Designing a minibinder against a viral HMG box protein

The surface this binder covers is largely helical, with a stretch of loop alongside. It is rich in lysine and arginine, and between those positive charges lie aromatic and aliphatic side chains and a few glycines. It belongs to an HMG box domain-containing protein from a viral metagenome, and the sequence used here may be just one domain of that protein.

Target sequence: MTHLPFHNDTVSLQHLWFESHKNIIATVCIKLGQHDKIAELTASLLGDALKIKAMKDPDKPKRPTSGYLYFCQDARPNIMKKMGKNNAKLVLGDIAKELGKQWKALSDNKREVYDVKSKKDKERYEEDMEKYNTNH

Starting binder, a helical design of 77 residues: SLEDFVEQIKELIEILEILVKELGPEFKEEFDDAKEIFEMIEESVDDDDDDEIIFELLIDVYAYLMEILQKILKANQ

Computed backbone of the complex, before any changes:
């Protein structure tokens, strides 16, 4: 009886991984092309997970937002608009590259704006967690 | 769930580490860049997170990682 080693199945595993994720990527790209569907897309991809999450403790404070996330909130809409104008097909991988590139290229002064926002949100989180832990 | 999606991305990263080393070393810099981006997003992910921007950022970096996978597969037809 022959046991199949993974080296000959590496191509098959690549194919299975690619096929299983290809539908998710295609669905996301199609739905993001319909710009007013972000909430609907979230529900489609997370499905019943949103209902399960709603059963968790609603009093638990939200984790702090990082400086990178604050930056992405400011930068991502403009990047998407620029890429939409220059390309009929929006490529989500290029958005990730550009966000990372712009974050690394920020001057110390501009990066500090986002780090201050993150520090303030960490202070909010610490205060809220102190109250949460006292009541639980 | 968002946590399940994060875990799927981690699994993809583990597979890509092997594939970059064995089949696509020319893609290592691009892969390391995508991995760093994911790690910066992951810092803010929570088990009860419903933040729309985090979900959008995870989809973006997932697409980047899948692009790298497609390049490796094409290079090794």
């Amino acid at each position: 009886m022959t046991h199949l080693p993974f080296h000959n199945d590496t191509v098959s595993l690549q194919h299975l991984w690619f096929e299983s994720h290809k539908n998710i990527i295609a669905t996301v790209c199609i739905k993001l092309g319909q710009h007013d569907k972000i909430a609907e897309l979230t529900a489609s991809l997370l499905g019943d997970a949103l209902k399960i999450k709603a059963m968790k403790d609603p009093d638990k404070p939200k984790r702090p937002t990082s400086g990178y996330l604050y930056f992405c909130q400011d930068a991502r809409p403009n990047i998407m608009k620029k890429m939409g104008k220059n390309n009929a097909k929006l490529v989500l991988g290029d958005i990730a590259k550009e966000l990372g590139k712009q974050w690394k290229a920020l001057s110390d002064n501009k990066r500090e704006v986002y780090d201050v926002k993150s520090k303030k949100d960490k202070e909010r989180y610490e205060e809220d967690m102190e109250k949460y832990n006292t009541n639980h | 769930s968002l946590e399940d999606f994060v875990e799927q991305i981690k699994e993809l990263i583990e597979i890509l580490e092997i594939l970059v080393k064995e089949l696509g070393p020319e893609f290592k810099e691009e892969f390391d860049d995508a991995k760093e981006i994911f790690e910066m997003i992951e810092e803010s992910v929570d088990d009860d997170d419903d933040d729309e921007i985090i979900f959008e950022l995870l989809i973006d970096v997932y697409a980047y990682l899948m692009e790298i996978l497609q390049k490796i597969l094409k290079a090794n037809q």

All structures and binding effects here, however believable, are computed and not measured.

At the start, the binder's second and third helices make most of the contacts, and the acidic loop between them meets the target's Lys62 and Arg63. Each round makes one edit to the running best, initially the starting design, and is judged against it.

Round 1. Arginine goes in place of Gln8, a residue on the binder's first helix with no lasting contact with the target. The edit is expected to make little difference and is not kept. The arginine hydrogen bonds to the backbone of target Leu45 and rests against target Leu46, but the binder shifts. Its Ser44 trades a hydrogen bond with target Ser66 for one with the backbone of target Pro64, and its Met66 leaves target His21. The gains and losses may simply cancel.

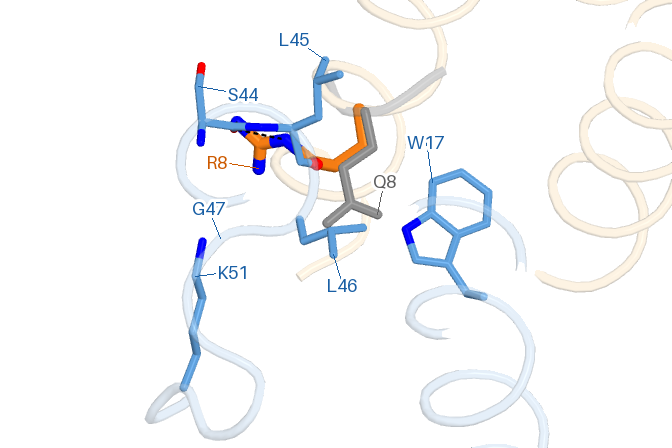
Arginine (orange) in place of Gln8 (gray), with target residues including Leu45 and Leu46 in blue and the old binder overlaid on the new pose. Here and below, any dashes link polar atoms that lie close in one sampled model; the text follows the consensus of the predictions, so the two can differ.

Round 2. In the binder's acidic loop, glutamate goes in place of Asp47, which only grazes target Lys53 and Lys60. Predicted binding stays about level, so the aspartate remains. The glutamate's backbone hydrogen bonds to target Lys56, while binder Tyr62 and Met66 lose their contacts with target His21. With the charge unchanged, the extra side-chain length seems to offer little.

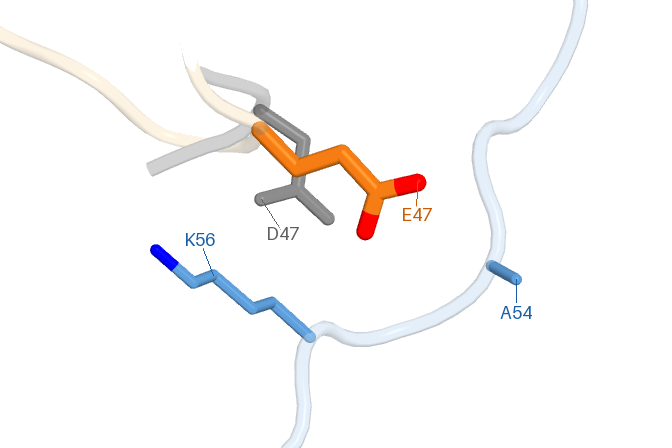
Glutamate in place of Asp47 near target Ala54 and Lys56, with the old binder overlaid on the new pose.

Round 3. The third helix receives valine in place of Ala63, whose methyl group sits against target Leu92. This is expected to hurt, and alanine stays. Valine touches both Leu92 and Gly93 of the target, but the binder moves and its Glu67 loses a salt bridge to target Lys97. Binder Lys71 also moves away from that like charge, evidently without making up the difference. A branched side chain may be too bulky for so close an approach, and valine generally suits a helix less well than alanine.

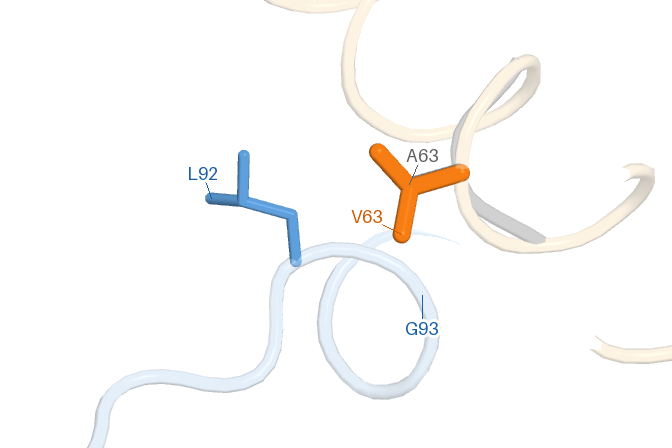
Valine in place of Ala63 beside target Leu92 and Gly93, with the old binder superimposed on the new pose.

Round 4. Phenylalanine goes in place of Asp33, which forms a salt bridge from the binder's second helix to target Lys104. The edit is expected to help, and this design becomes the running best. The ring lies against target Gly100, Lys101 and Lys104, and in the adjusted pose binder Tyr62 loses its hydrogen bond to target His21. A glycine leaves an open patch on a helix, and neighboring lysines can line it with their hydrocarbon stems. Covering that patch is probably worth more than the salt bridge was.

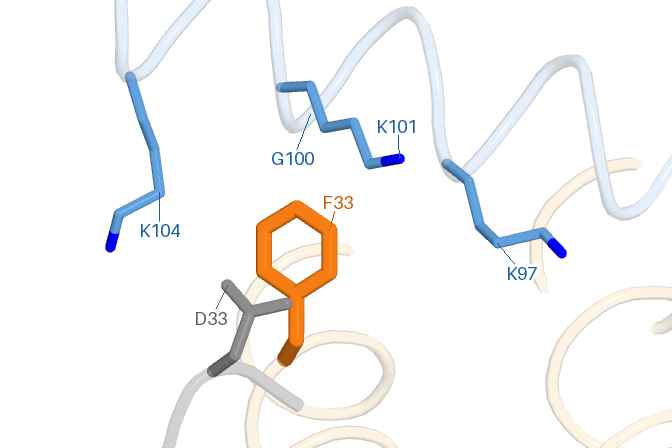
Phenylalanine in place of Asp33, with target Lys97, Gly100, Lys101 and Lys104.

Round 5. On the third helix, leucine goes in place of Ile54, which lightly brushes target Leu69 in the running best. It is expected neither to help nor to hurt, and isoleucine is retained. Leucine settles more fully against Leu69, but the two isomers are similar in size and greasiness, so they probably do much the same job.

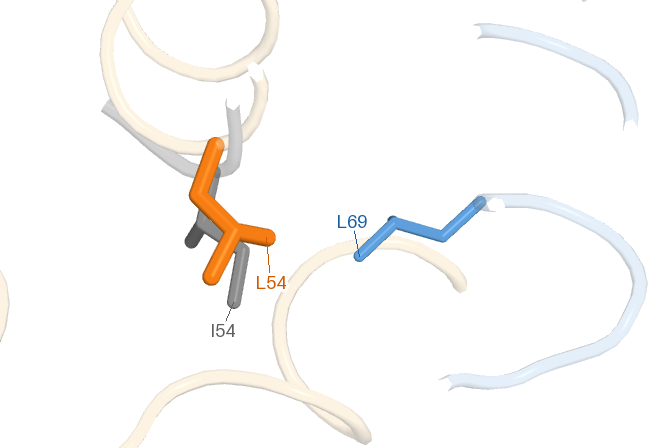
Leucine in place of Ile54, next to target Leu69.

Round 6. The first helix takes leucine in place of Ile18, which has no regular partner on the target. No real change in binding is expected, and the running best stands. The leucine just reaches target Leu32 and Gln34, while binder Ser44 loses a hydrogen bond to target Ser66 as the pose moves. Such glancing contact presumably buries too little surface to matter.

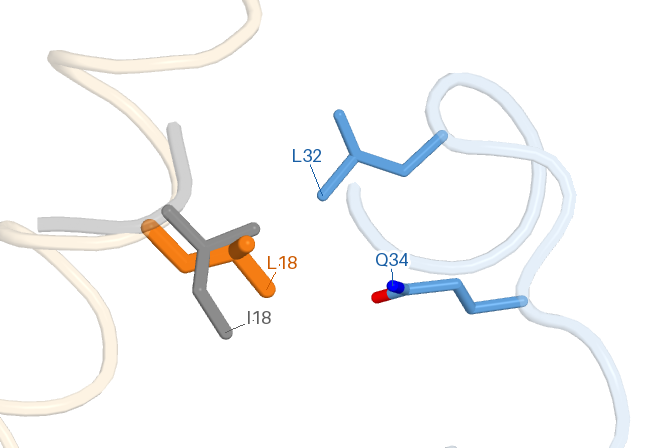
Leucine in place of Ile18, with target Leu32 and Gln34.

Round 7. Leucine goes in place of Asp48, a binder loop residue lying against target Lys56. The expected effect is neutral, so the edit is dropped. Leucine lies against the same lysine. Meanwhile binder Asp49 gains a salt bridge to target Lys62, and binder Leu57 parts from target Leu69. The loop has several other aspartates, which may let it rearrange and absorb the loss of one charge.

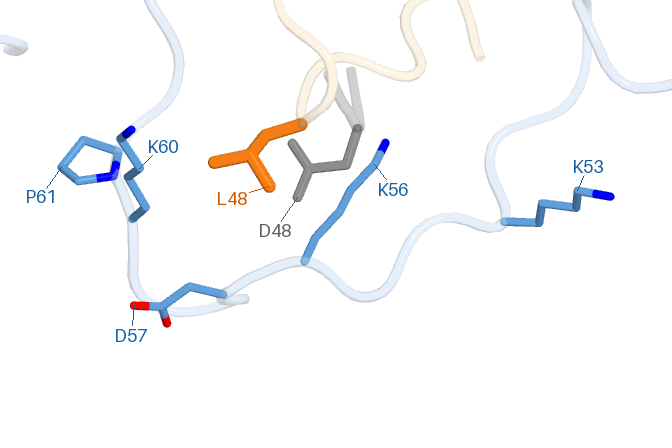
Leucine in place of Asp48, among target residues including Lys53, Lys56 and Lys60.

Round 8. This round puts glutamine in place of Tyr62, a third-helix residue that now only skims target His21. Binding is predicted to be much the same, and tyrosine stays. The pose shifts and the glutamine finds no consistent partner, which suggests that the ring was contributing little in the running best.

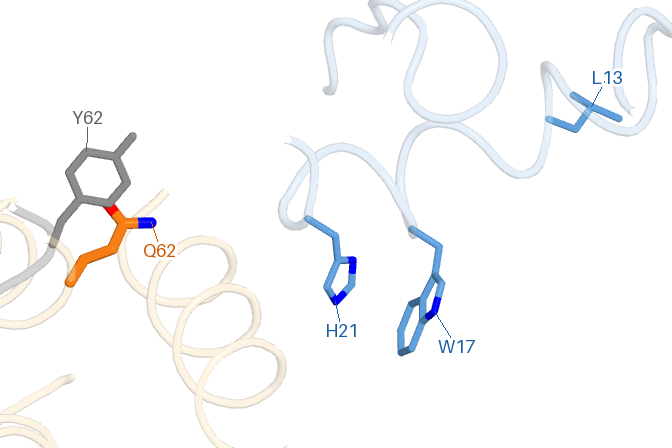
Glutamine in place of Tyr62, with target Leu13, Trp17 and His21.

Round 9. Tyrosine goes in place of Leu57, which reaches from the binder's third helix to target Leu69 and Cys72. The edit is expected to hurt and is discarded. Tyrosine keeps both contacts, adds target Arg76 and hydrogen bonds to the backbone of target Gln73. The binder shifts, gaining contacts through its Glu30 and Ile41, but its Ser44 and Val45 lose hydrogen bonds to target Ser66 and Arg63, and its Ile53 leaves target Gln73. The larger ring probably fits only by displacing its surroundings, so extra contacts at one position need not improve the whole interface.

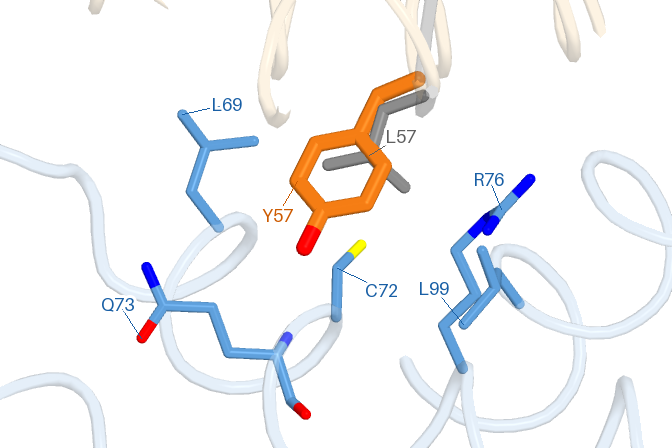
Tyrosine in place of Leu57, with target Leu69, Cys72, Gln73, Arg76 and Leu99.

Round 10. Serine goes in place of Phe55, a third-helix residue that does not reliably touch the target. Little change is expected, and phenylalanine is kept. Serine makes no lasting contact either, which probably explains why so large a change in size passes unnoticed.

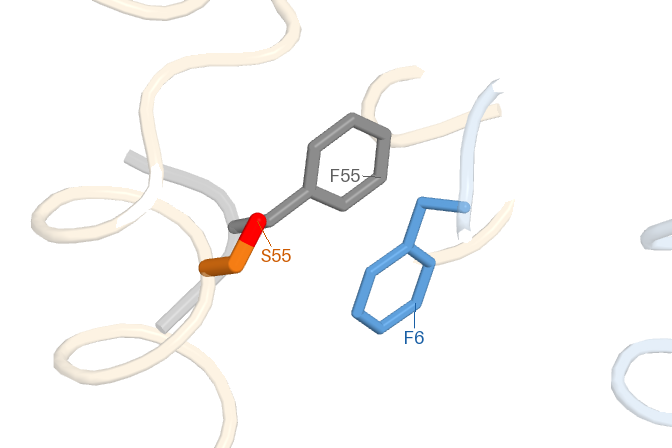
Serine in place of Phe55, shown with target Phe6.

Round 11. Further along that helix, lysine goes in place of Tyr64, whose ring covers target Gly93, Ala96 and Lys97. This is expected to hurt badly, and the running best is unchanged. The edited binder cannot be placed on the target with any confidence, so there are no new contacts to interpret. A likely explanation is that the edit both strips a flat ring from a patch of small residues and brings a positive charge close to target Lys97.

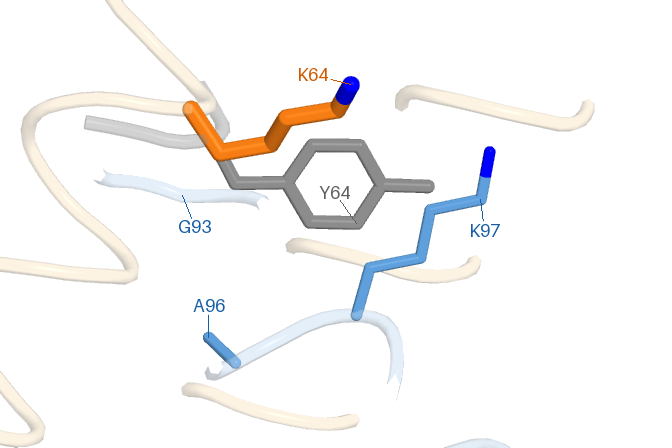
Lysine in place of Tyr64, with target Gly93, Ala96 and Lys97.

Round 12. The loop receives serine in place of Val45, whose backbone hydrogen bonds to target Arg63. The prediction is essentially a tie, so valine stays. Serine barely reaches Arg63, and binder Asp46 loses a hydrogen bond to that arginine's backbone, while binder Phe55 comes to rest on target Thr42. Either these loop bonds are worth little or the new contact offsets them.

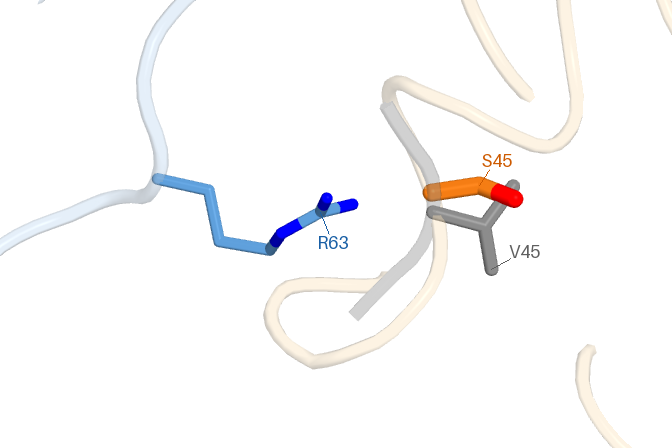
Serine in place of Val45 near target Arg63, with the old binder overlaid on the new pose.

Round 13. Glycine goes in place of Asp48, removing the loop side chain that rests on target Lys56. The edit is expected to leave binding about where it was and is not carried forward. The pose moves, and only a faint contact with Lys56 survives. Since aspartate, leucine and glycine all fare alike, this position appears to ask little of its side chain in this design.

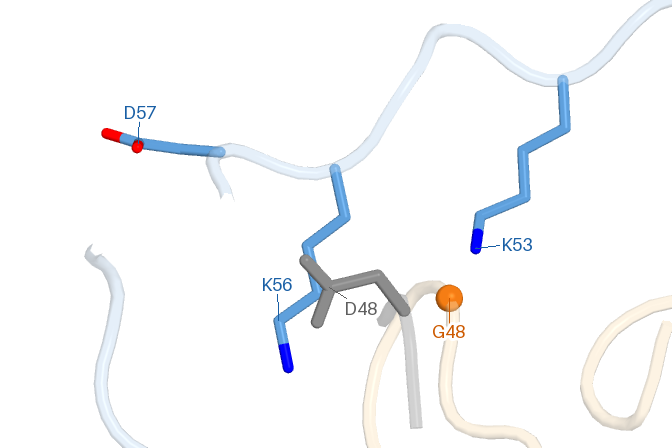
Glycine in place of Asp48, with target Lys53, Lys56 and Asp57.

Round 14. Methionine goes in place of Ile59, a third-helix residue in marginal contact with target Leu92. Neither gain nor loss is expected, and isoleucine remains. The longer, more flexible methionine makes fuller contact with Leu92 as the binder shifts, but the added packing is perhaps too slight to count.

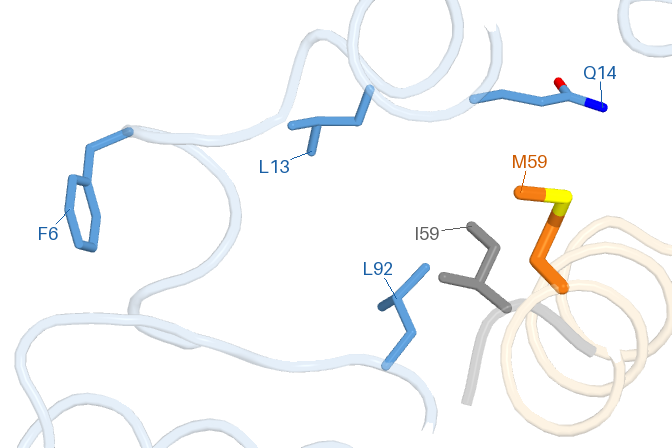
Methionine in place of Ile59, with target Phe6, Leu13, Gln14 and Leu92.

Round 15. The second helix takes glutamine in place of Glu36, which forms a salt bridge with target Lys104. This is expected to have no appreciable effect, and glutamate stays. Glutamine has nearly the same shape but no charge, and it holds no steady contact with the target. The bridge therefore seems dispensable, as surface salt bridges often are when water competes for both partners.

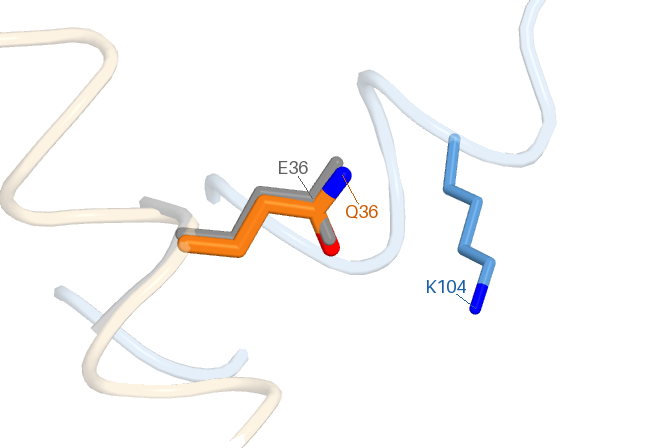
Glutamine in place of Glu36, beside target Lys104.

Round 16. At the binder's amino terminus, tyrosine goes in place of Ser1, which has no settled contact with the target. The edit is expected to hurt, so serine is retained. The ring lies on target Ile52 and Lys53, and the pose changes. Binder Glu30 and Phe33 gain contacts with target Lys97, and binder Asp51 rests against target Lys62. However, binder Asp46 loses its hydrogen bond to the backbone of target Arg63, and binder Glu67 loses its salt bridge to target Lys97. The ring may draw the binder into a poorer fit, though these mixed changes do not clearly explain the result.

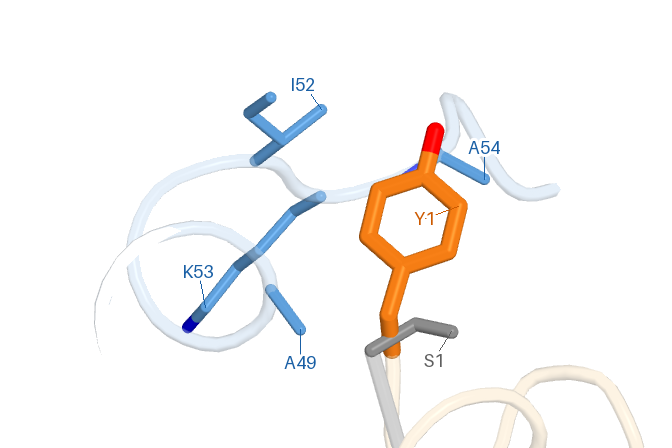
Tyrosine in place of Ser1 near target residues including Ile52 and Lys53, with the old binder superimposed on the new pose.

Round 17. Aspartate goes in place of Ser44, at the end of the binder's second helix. The serine hydrogen bonds to both the backbone and side chain of target Ser66 and touches target Leu69. The edit is expected to help and is carried forward. Aspartate keeps those interactions and also packs against Ser66. Binder Asp48 gains a salt bridge to target Lys60, binder Ile53 takes over from binder Leu57 against target Leu69, and binder Val45 loses its backbone bond to target Arg63. A carboxylate is a strong hydrogen bond acceptor and should suit this positively charged stretch of the target, although the rearranged contacts may also contribute.

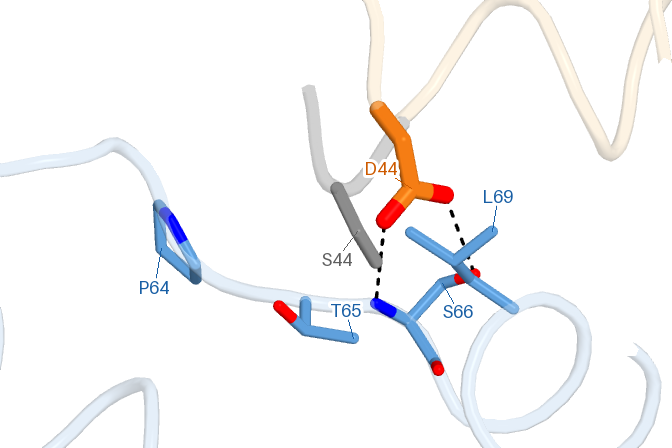
Aspartate in place of binder Ser44, with target Pro64, Thr65, Ser66 and Leu69.

The best design overall carries phenylalanine in place of Asp33 and aspartate in place of Ser44. Together they are expected to help greatly relative to the starting design, and the interface is modelled with confidence.

Final sequence: SLEDFVEQIKELIEILEILVKELGPEFKEEFDFAKEIFEMIEEDVDDDDDDEIIFELLIDVYAYLMEILQKILKANQ

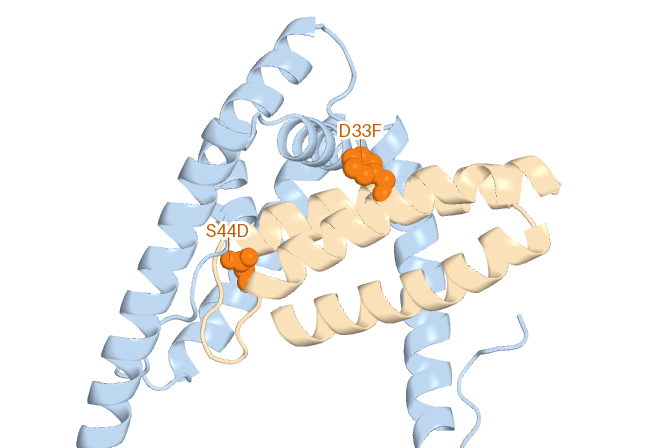
The whole final complex, with the target in pale blue, the binder in pale orange and the binder's Phe33 and Asp44 side chains as orange spheres.

The predictions favor a binder that lays aromatic rings over the glycines of the target's lysine-rich helix. Binder Tyr64 covers target Gly93, Ala96 and Lys97, while binder Phe33 covers target Gly100, Lys101 and Lys104. They also favor a short acidic side chain at binder position 44, facing target Ser66. Size seems to matter too, with leucine preferred to tyrosine at binder position 57, against target Cys72, and alanine preferred to valine at binder position 63, against target Leu92.

In the final model, binder Met40 also rests on target Tyr68 and Trp103, and binder Glu56 and Asp60 pair with target Arg76, though no round tests those positions. The acidic loop faces target Lys56, Lys60 and Lys62 and tolerates each single edit tried there.

The predictions argue against lysine at binder position 64, extra bulk at 57 or 63, and tyrosine at the amino terminus. They also give little reason to chase glancing contacts or to preserve every salt bridge, since even on this positively charged surface a well-placed ring is expected to do more than the aspartate it replaces.